The target is the histidine-containing phosphotransfer protein from Saponaria officinalis.

Target sequence: MAAGSKESLLRTMDAIITELEQEGLINKYFRLSSQLKEVNGPYFFANLLLTFISDTHNALMEIAKLLDEEFVNFDALDQIAIKLKGSASCIGLVCISRACANLRCGIDVKSHIGCIQAKNEIQHEFGRIHARLDAITQLEQQLILN

Starting binder sequence: DDEDKISIDDWVYFILLILEVNGNNSFTFEDVKEMWKEEMKKFQEENGIPDDEDSLTDDDYPKILIAVLKKIKEEAQ

This is the structural model for those sequences.
Amino acid sequence: MAAGSKESLLRTMDAIITELEQEGLINKYFRLSSQLKEVNGPYFFANLLLTFISDTHNALMEIAKLLDEEFVNFDALDQIAIKLKGSASCIGLVCISRACANLRCGIDVKSHIGCIQAKNEIQHEFGRIHARLDAITQLEQQLILN
Amino acid sequence: DDEDKISIDDWVYFILLILEVNGNNSFTFEDVKEMWKEEMKKFQEENGIPDDEDSLTDDDYPKILIAVLKKIKEEAQ
């Protein structure tokens, strides 16, 4: 009943995480991040993923807006890139983290084309993982209720 | 310098995200970075690790993170 349902949810979540690891989209910090609920409470990991998903979507919109300006505010762009890189790196979203680092490289040399290419890379890598992050989030929420 | 290595600033921004998730906006980047340095030094002393960033392993950083989060929780009370 509840124990079997919990076991099934854990297996489903582990299968999704294992697939992401095998694809090289996440590293060991993803599972380590999930363990922070032992310090921050049972809702923490689900809320972390939801917040990260929302922040990434908003970051991509703001990056696009800044890059559309006649004169690019590279300092503002870098503040977004730094924050997103730190979050992605420590959650273990290795491909998104590298894309953020590439954006910072473009910012450092003030390359508009380099920044656009990196923004598209962030958007692409986020698109590769977004649905599975949503699935993990929902499974985490179901584990709490059961 | 390892380009794939997670920097102290990366960990500080992650702690700020964790605080955001928990509804705590009372700490600045500088506050958190100082707390990280203090807990990192304590961790190195307690474990006999040299006072050099290159002496810490990838497994040490999550332990320092937990120490900082516990310290923040204690100060919020």
């Amino acid at each position: 009943m509840a124990a079997g349902s919990k076991e099934s949810l854990l297996r489903t979540m582990d299968a999704i995480i294992t697939e992401l690891e095998q694809e090289g989209l996440i590293n060991k910090y993803f599972r380590l991040s999930s363990q922070l609920k032992e310090v921050n409470g049972p809702y923490f990991f689900a809320n972390l993923l939801l917040t990260f998903i929302s922040d990434t979507h908003n970051a991509l919109m703001e990056i696009a807006k800044l890059l559309d300006e006649e004169f690019v505010n590279f300092d503002a762009l870098d503040q977004i890139a730094i924050k997103l890189k730190g979050s992605a790196s420590c959650i273990g979203l290795v491909c998104i983290s590298r894309a953020c680092a590439n954006l910072r490289c473009g910012i450092d040399v003030k390359s508009h084309i380099g920044c656009i290419q990196a923004k598209n890379e962030i958007q692409h890598e986020f698109g590769r993982i977004h649905a599975r992050l949503d699935a993990i989030t929902q499974l985490e929420q179901q584990l709490i209720l059961n | 310098d390892d380009e794939d290595k997670i920097s102290i600033d990366d960990w500080v921004y992650f702690i700020l995200l964790i605080l955001e998730v928990n509804g705590n906006n009372s700490f600045t980047f500088e506050d958190v970075k100082e707390m990280w340095k203090e807990e990192m030094k304590k961790f190195q002393e307690e474990n006999g690790i040299p006072d050099d960033e290159d002496s810490l392993t990838d497994d040490d950083y999550p332990k320092i993170l937990i120490a900082v989060l516990k310290k923040i929780k204690e100060e919020a009370q």

All structures and outcomes here are computed predictions, and none has been tested in the lab.

## Step 1: positions 6, 13, 66 and 70

Ile6→Glu/Tyr13→Thr/Ile66→Val/Lys70→Arg gives a predicted loss against the starting design, which remains the baseline. In the binder's opening loop, Glu6 gives up target Cys90. On helix 1, Thr13 trades target Ile82 for Gly86, and on helix 3, Val66 no longer reaches target Val39. Arg70 makes no lasting contact. Reduced hydrophobic packing is a plausible cause.

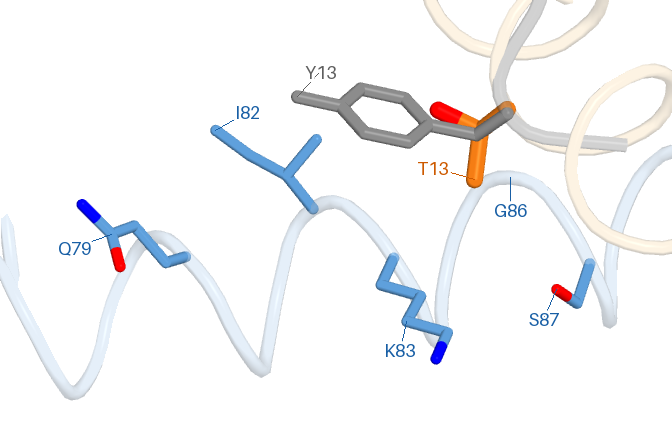
Tyr13→Thr near target Ile82, Lys83 and Gly86, with the old side chain in gray, the new one in orange and target residues in blue. Each close-up shows one of several predicted models, with close polar atoms joined by dashes; only those that persist from model to model count as bonds in the text.

## Step 2: positions 14, 20, 21 and 58

Phe14→Ile/Glu20→Trp/Val21→Leu/Asp58→Met brings a large predicted loss. The binder cannot be placed reliably, so its new contacts are unknown. In the baseline, Phe14 on helix 1 sits against target Leu36, Leu48, Cys90 and Ile91, and Val21 against Phe44, Asn47, Leu48 and Thr51. Reshaping both may spoil the fit.

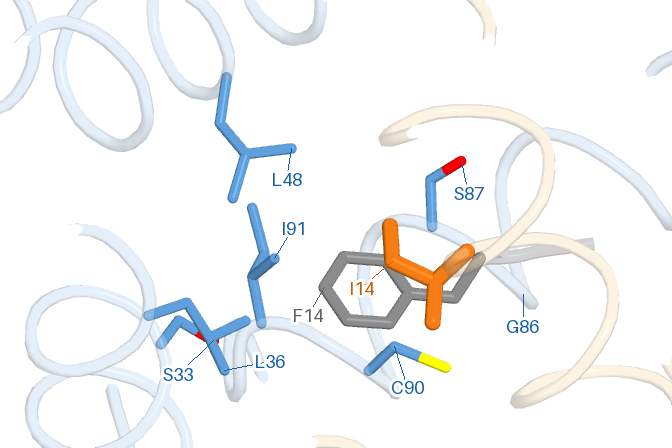
Phe14→Ile with target Leu36, Leu48, Cys90 and Ile91.

## Step 3: positions 10, 11, 22 and 65

A large predicted loss follows Asp10→Gln/Trp11→Leu/Asn22→Gln/Leu65→Tyr. On helix 1, neutral Gln10 cannot keep the salt bridge to target Lys85, while Leu11 leaves target Tyr29 and only grazes Cys90. Gln22 and Tyr65 keep their predecessors' partners. Binder Asp4 also loses its bridge to target Arg98, so weaker charge pairing may contribute.

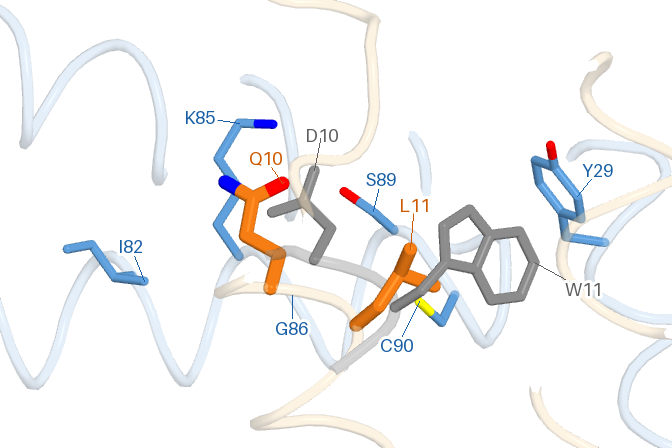
Asp10→Gln/Trp11→Leu beside target Tyr29, Lys85 and Cys90.

## Step 4: positions 6, 14, 17 and 65

Ile6→Tyr/Phe14→Met/Leu17→Ile/Leu65→Phe produces a large predicted loss. Met14 keeps target Cys90 but leaves Leu36, Leu48 and Ile91, and Ile17 moves from target Leu48 and Thr51 to Ser87. Helix 1 seems to slip off the hydrophobic patch. Tyr6 gains a hydrogen bond to the backbone of target Ser89, apparently too little to compensate, and Phe65 stays on target Leu36.

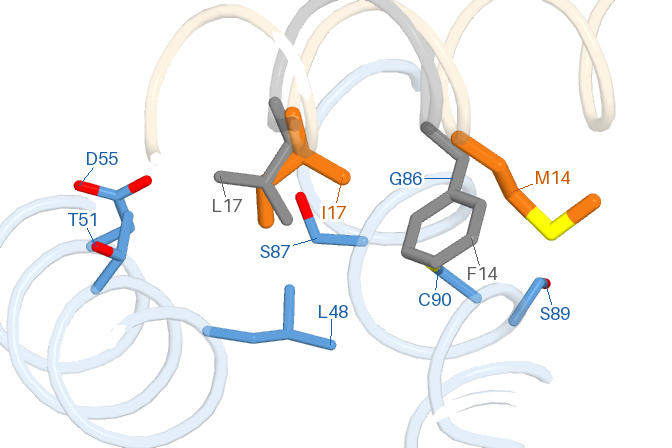
Phe14→Met/Leu17→Ile near target Leu48, Thr51, Ser87 and Cys90.

## Step 5: positions 1, 6, 20 and 62

Asp1→Ser/Ile6→Pro/Glu20→Lys/Pro62→Leu yields a predicted gain and becomes the baseline. On helix 1, Glu20 sat close to the like charge of target Asp55, whereas Lys20 forms a salt bridge with it and rests on target Thr51. Turning repulsion into attraction is an appealing explanation, though no swap is isolated.

Pro6 keeps target Tyr29, Ser89 and Cys90 and may stiffen the loop. Leu62 on helix 3 shifts from target Tyr29 to Leu36, and position 1 stays clear of the target.

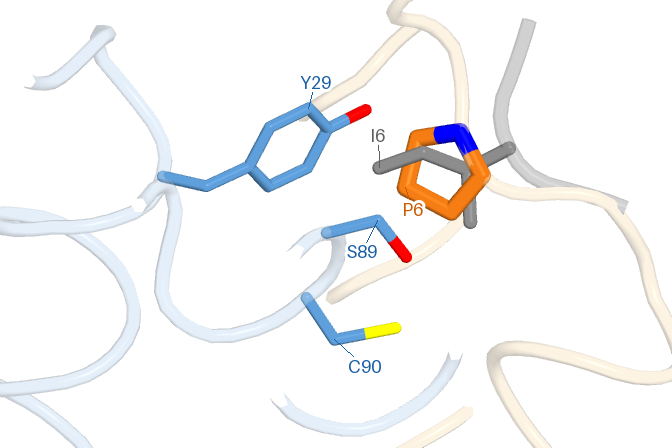
Ile6→Pro against target Tyr29, Ser89 and Cys90.

## Step 6: positions 11 and 65

With Trp11→Tyr/Leu65→Val, the result is a predicted gain, and both swaps are carried into the new baseline. Tyr11 keeps target Cys90 but lets go of Tyr29, and Val65 on helix 3 no longer reaches target Leu36. Contacts only disappear here, so they do not account for the improvement.

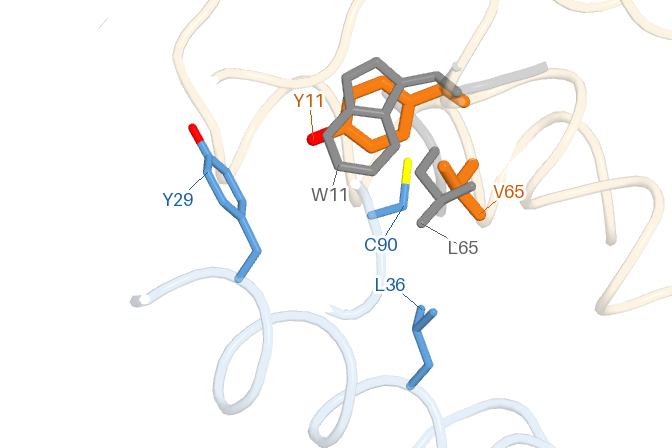
Trp11→Tyr/Leu65→Val with target Tyr29, Leu36 and Cys90.

## Step 7: positions 10 and 66

Asp10→Glu/Ile66→Thr leaves the prediction essentially unchanged, and the baseline stays. Glu10 loses target Ser89 but preserves the bridge to Lys85, suggesting that either acid can serve. The smaller, more polar Thr66 drops target Leu36 while holding Val39.

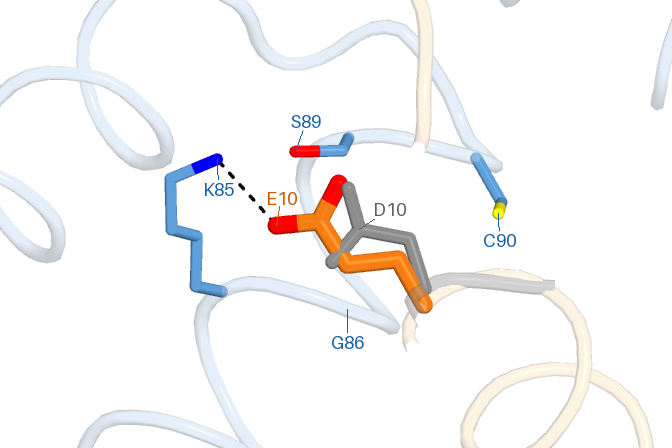
Asp10→Glu beside target Lys85, Gly86 and Ser89.

## Step 8: positions 4 and 6

Asp4→Val/Pro6→Tyr leads to a large predicted loss. Asp4, in the opening loop, paired with target Arg98 and touched Val94; Val4 does neither. Tyr6 keeps proline's partners and adds hydrogen bonds to target Asn27 and the Ser89 backbone. The lost charge pair or a less rigid loop may outweigh those additions.

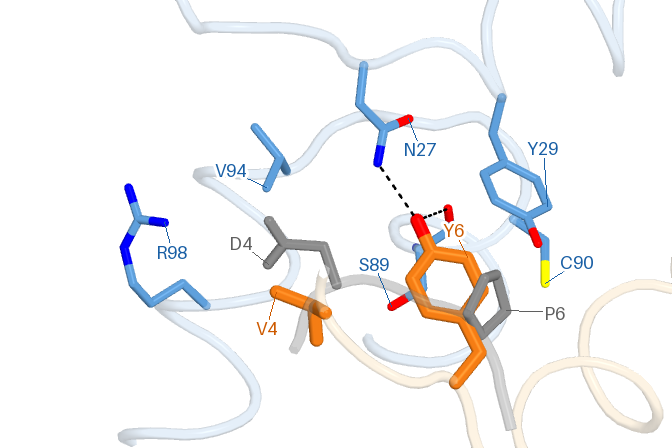
Asp4→Val/Pro6→Tyr near target Asn27, Tyr29, Ser89 and Arg98.

## Step 9: positions 11, 14, 21 and 58

The outcome of Tyr11→Val/Phe14→Trp/Val21→Ile/Asp58→Asn is a large predicted loss. Trp14 picks up target Ser33 but loses Leu48 and Ile91, as though the larger ring cannot sit where phenylalanine does. On helix 3, Asn58 keeps the hydrogen bond to target Tyr29 but forfeits the salt bridge to Lys28. Val11 and Ile21 keep the same partners.

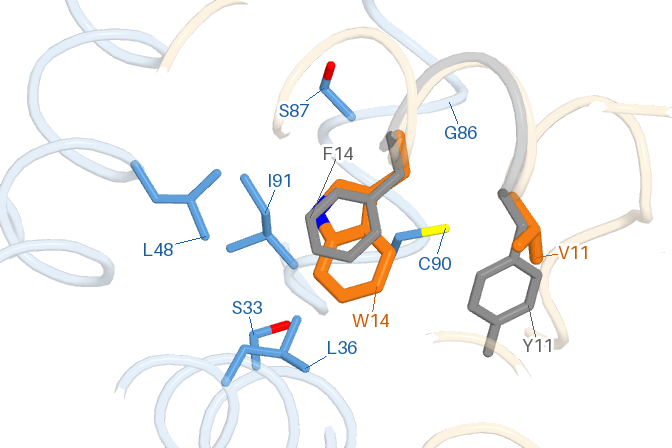
Tyr11→Val/Phe14→Trp with target Ser33, Leu36, Leu48 and Cys90.

## Step 10: positions 5 and 13

Lys5→Arg/Tyr13→Gln makes no clear predicted difference and is not kept. Arg5 in the loop leans more firmly on target Tyr29. Gln13 retains target Ile82 and Lys83 and adds Gly86, so this site appears not to need a ring.

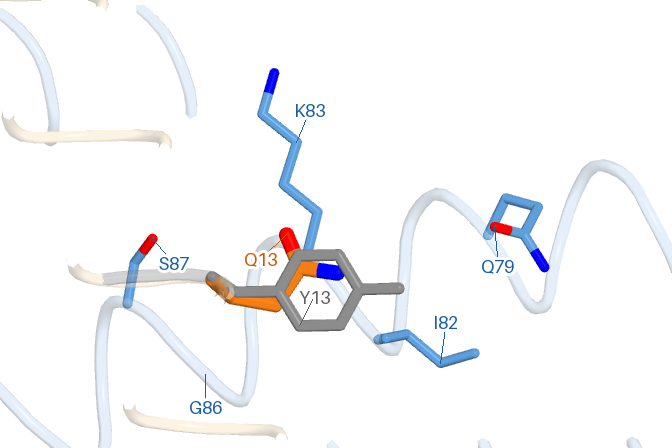
Tyr13→Gln next to target Ile82, Lys83 and Gly86.

## Step 11: positions 5, 8, 13 and 26

Lys5→Arg/Ile8→Val/Tyr13→Ala/Ser26→Leu is predicted to be level with the baseline, which stands. Arg5 again meets target Tyr29, and positions 8 and 26 stay out of the interface. Ala13 loses target Ile82, but binder Phe29 now touches it, perhaps making up for the missing bulk.

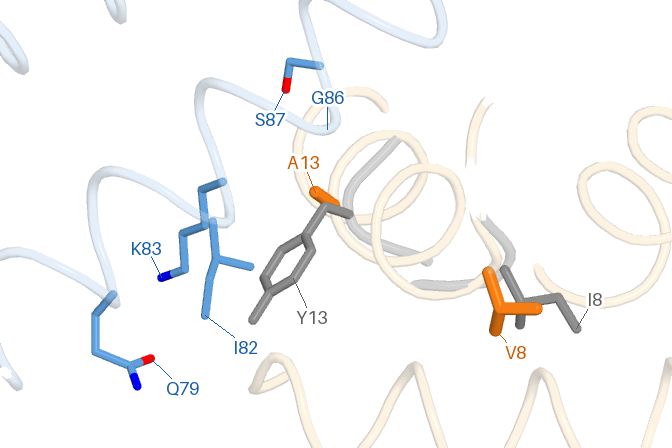
Ile8→Val/Tyr13→Ala, shown with target Ile82, Lys83 and Gly86.

## Step 12: positions 10 and 59

The prediction holds steady with Asp10→Glu/Asp59→Gln, and neither swap is retained. Glu10 again bridges to target Lys85. On helix 3, Asp59 only brushed target Leu32, while Gln59 hydrogen-bonds to target Gln35. That bond may be worth little because water competes for exposed polar groups.

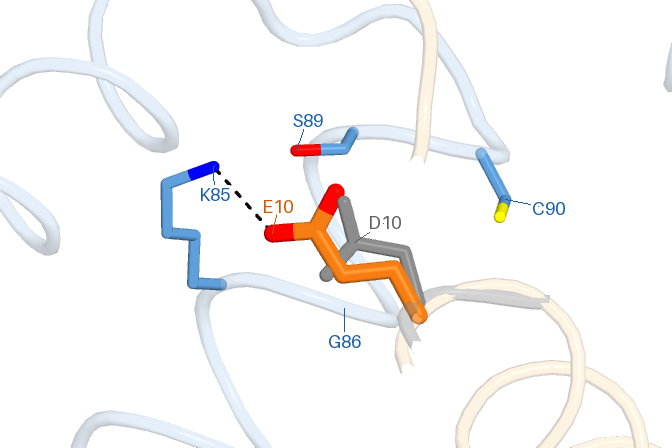
Asp10→Glu near target Lys85, Gly86 and Ser89.

## Step 13: positions 58 and 59

Asp58→Glu/Asp59→Gln is neutral in the prediction, leaving the baseline in place. Glu58 exchanges the hydrogen bond to target Tyr29 for packing against Leu32 and keeps the bridge to Lys28. Gln59 merely skims target Leu32. Charge may matter more than length at position 58.

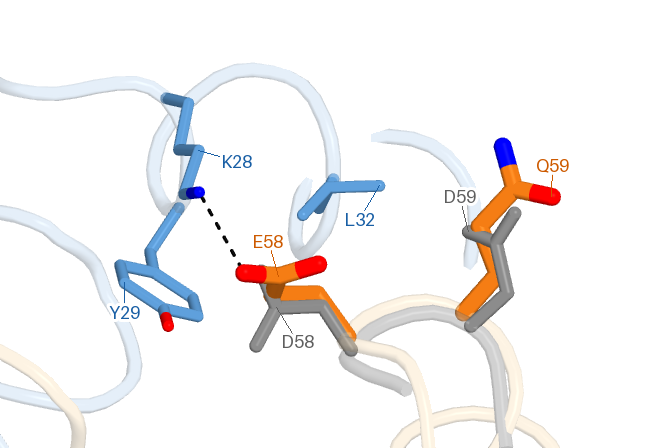
Asp58→Glu/Asp59→Gln beside target Lys28, Tyr29 and Leu32.

## Step 14: positions 4, 5, 10 and 18

Asp4→Val/Lys5→Leu/Asp10→Asn/Ile18→Phe results in a large predicted loss. No dependable binding arrangement emerges. The swaps remove the acids that paired with target Arg98 and Lys85 and enlarge the helix 1 side chain facing target Phe44, any of which could contribute.

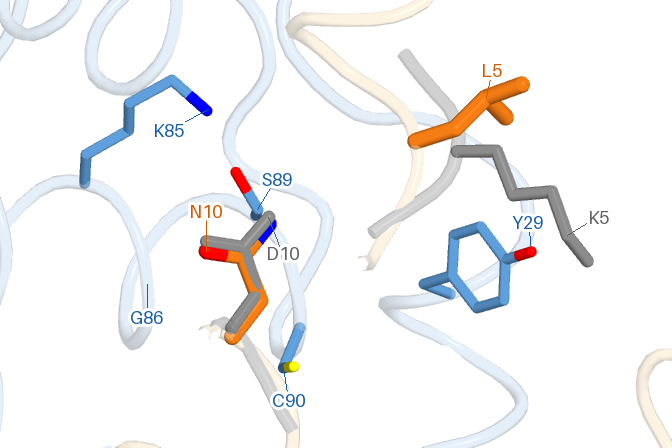
Lys5→Leu/Asp10→Asn with target Tyr29, Lys85 and Ser89.

## Step 15: positions 6, 10, 13 and 14

For Pro6→Leu/Asp10→Met/Tyr13→Asn/Phe14→Tyr, there is a large predicted loss. Tyr14 hydrogen-bonds to target Ser33 but leaves Leu48 and Ile91, as Met14 and Trp14 did; its hydroxyl probably suits that nonpolar surface poorly. Met10 loses target Lys85, Leu6 loses target Tyr29, and Asn13 has no stable partner. Binder Asp4 also separates from target Arg98.

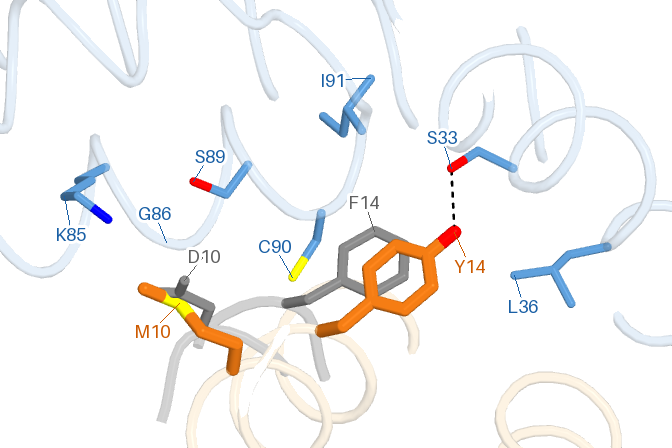
Asp10→Met/Phe14→Tyr near target Ser33, Leu36, Lys85 and Cys90.

## Step 16: positions 5 and 13

Lys5→Ala/Tyr13→Phe brings no appreciable predicted change and is set aside. Phe13 lies against target Ile82 and Lys83 just as tyrosine does, so the hydroxyl looks dispensable. Ala5, like lysine, makes only glancing contact.

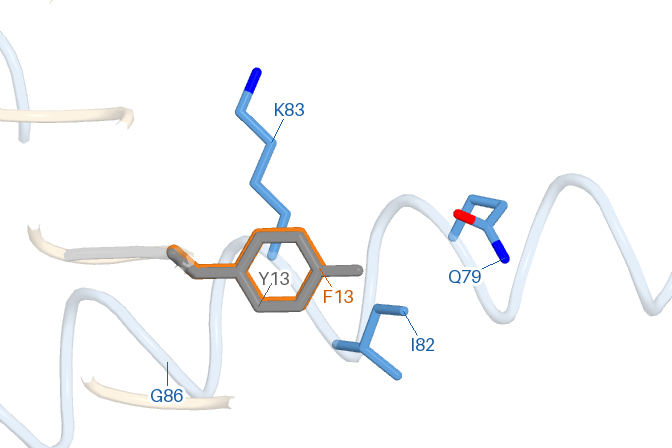
Tyr13→Phe against target Ile82 and Lys83.

## Step 17: positions 18 and 20

Ile18→Tyr/Lys20→Ile comes with a large predicted loss. Ile20 cannot pair with target Asp55 and hardly reaches Thr51. Tyr18 still meets target Phe44, but binder Val21 comes away from target Leu48. The missing salt bridge and crowding by the new ring could both unsettle this end of helix 1.

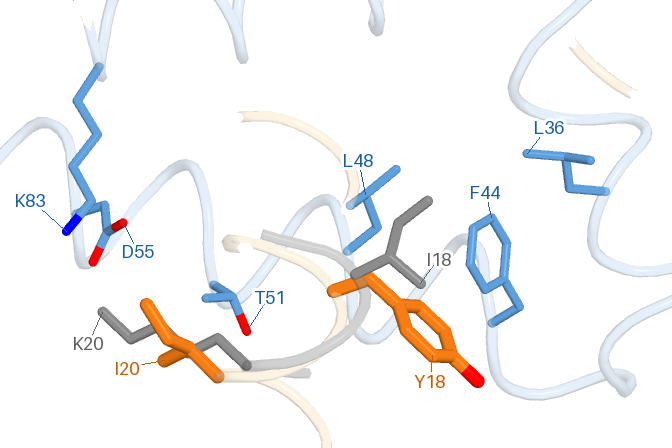
Ile18→Tyr/Lys20→Ile with target Phe44, Leu48, Thr51 and Asp55.

## Step 18: positions 6 and 11

A predicted loss accompanies Pro6→Ile/Tyr11→Arg. Ile6 has the same partners as proline, but Arg11 scarcely touches target Cys90 and binder Asp4 leaves target Val94. A flexible, charged side chain may cover Cys90 less well than a ring, or the loop may loosen without proline.

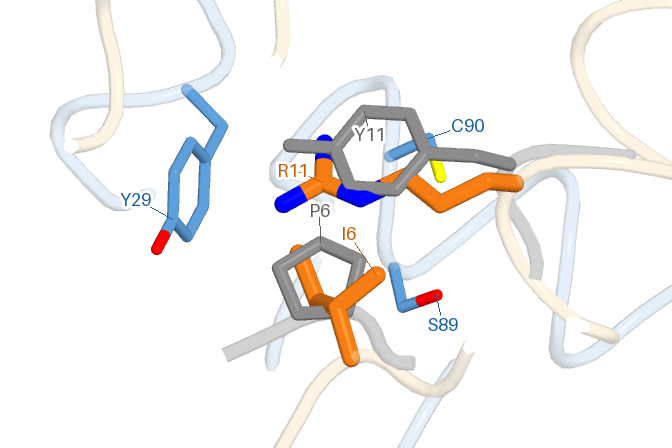
Pro6→Ile/Tyr11→Arg near target Tyr29, Ser89 and Cys90.

## Step 19: positions 5 and 20

Lys5→Gly/Lys20→Leu gives a predicted loss. Leu20 keeps target Thr51 but lacks the bridge to Asp55, even though it also removes a like charge near target Lys83. Gly5 still just brushes target Tyr29, but it may make the loop more mobile, since binder Asp4 loses target Val94 and Arg98.

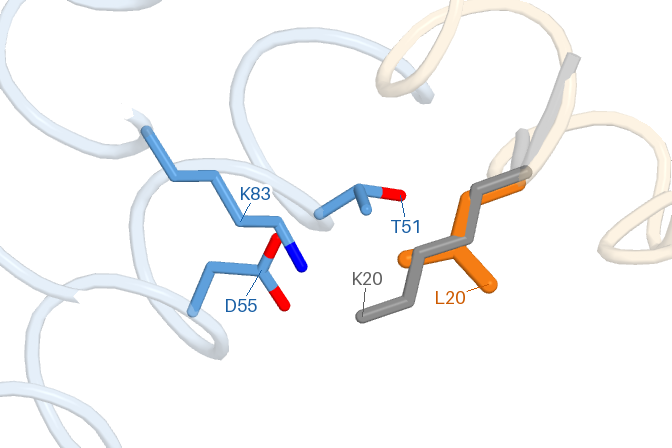
Lys20→Leu beside target Thr51, Asp55 and Lys83.

## The final design

The best design is the baseline from step 6, carrying Asp1→Ser/Ile6→Pro/Trp11→Tyr/Glu20→Lys/Pro62→Leu/Leu65→Val. It shows a large predicted gain over the start, and its interface is modelled with confidence.

Final binder sequence: SDEDKPSIDDYVYFILLILKVNGNNSFTFEDVKEMWKEEMKKFQEENGIPDDEDSLTDDDYLKIVIAVLKKIKEEAQ

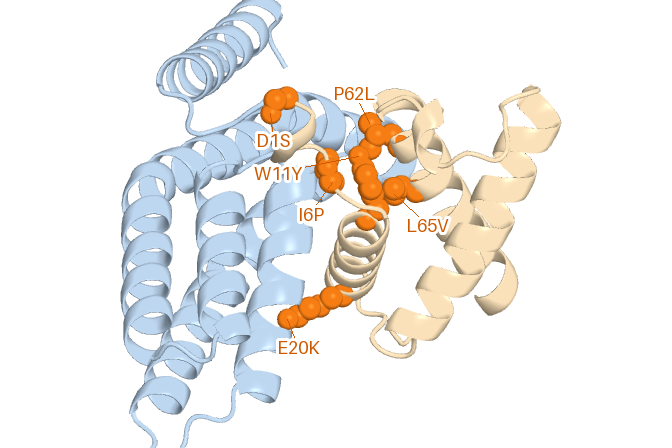
The whole final complex, with the target in pale blue, the binder in pale orange and side chains that differ from the start as orange spheres.

## What this target wants

The predictions favor a closely fitted hydrophobic face on helix 1. Binder Phe14 sits against target Leu36, Leu48, Cys90 and Ile91, and every design replacing it shows a large predicted loss, though always with other swaps present. Binder Leu17, Ile18 and Val21 extend this face over target Phe44, Leu48 and Thr51. Proline at 6 and tyrosine at 11 are the favored cover for target Cys90, while Leu62 and Ile66 on helix 3 meet target Leu32, Leu36 and Val39.

Around that face, the predictions favor complementary charges: binder Asp4 for target Arg98, Asp or Glu at 10 for Lys85, Lys20 for Asp55, and Asp or Glu at 58 for Lys28. There is more freedom at binder position 5 (Arg or Ala), 13 (Gln, Ala or Phe), 59 (Gln) and 66 (Thr).

They argue against neutralizing those charges, placing an acid opposite target Asp55, putting a ring at binder position 18, or trading hydrophobic fit for an extra hydrogen bond.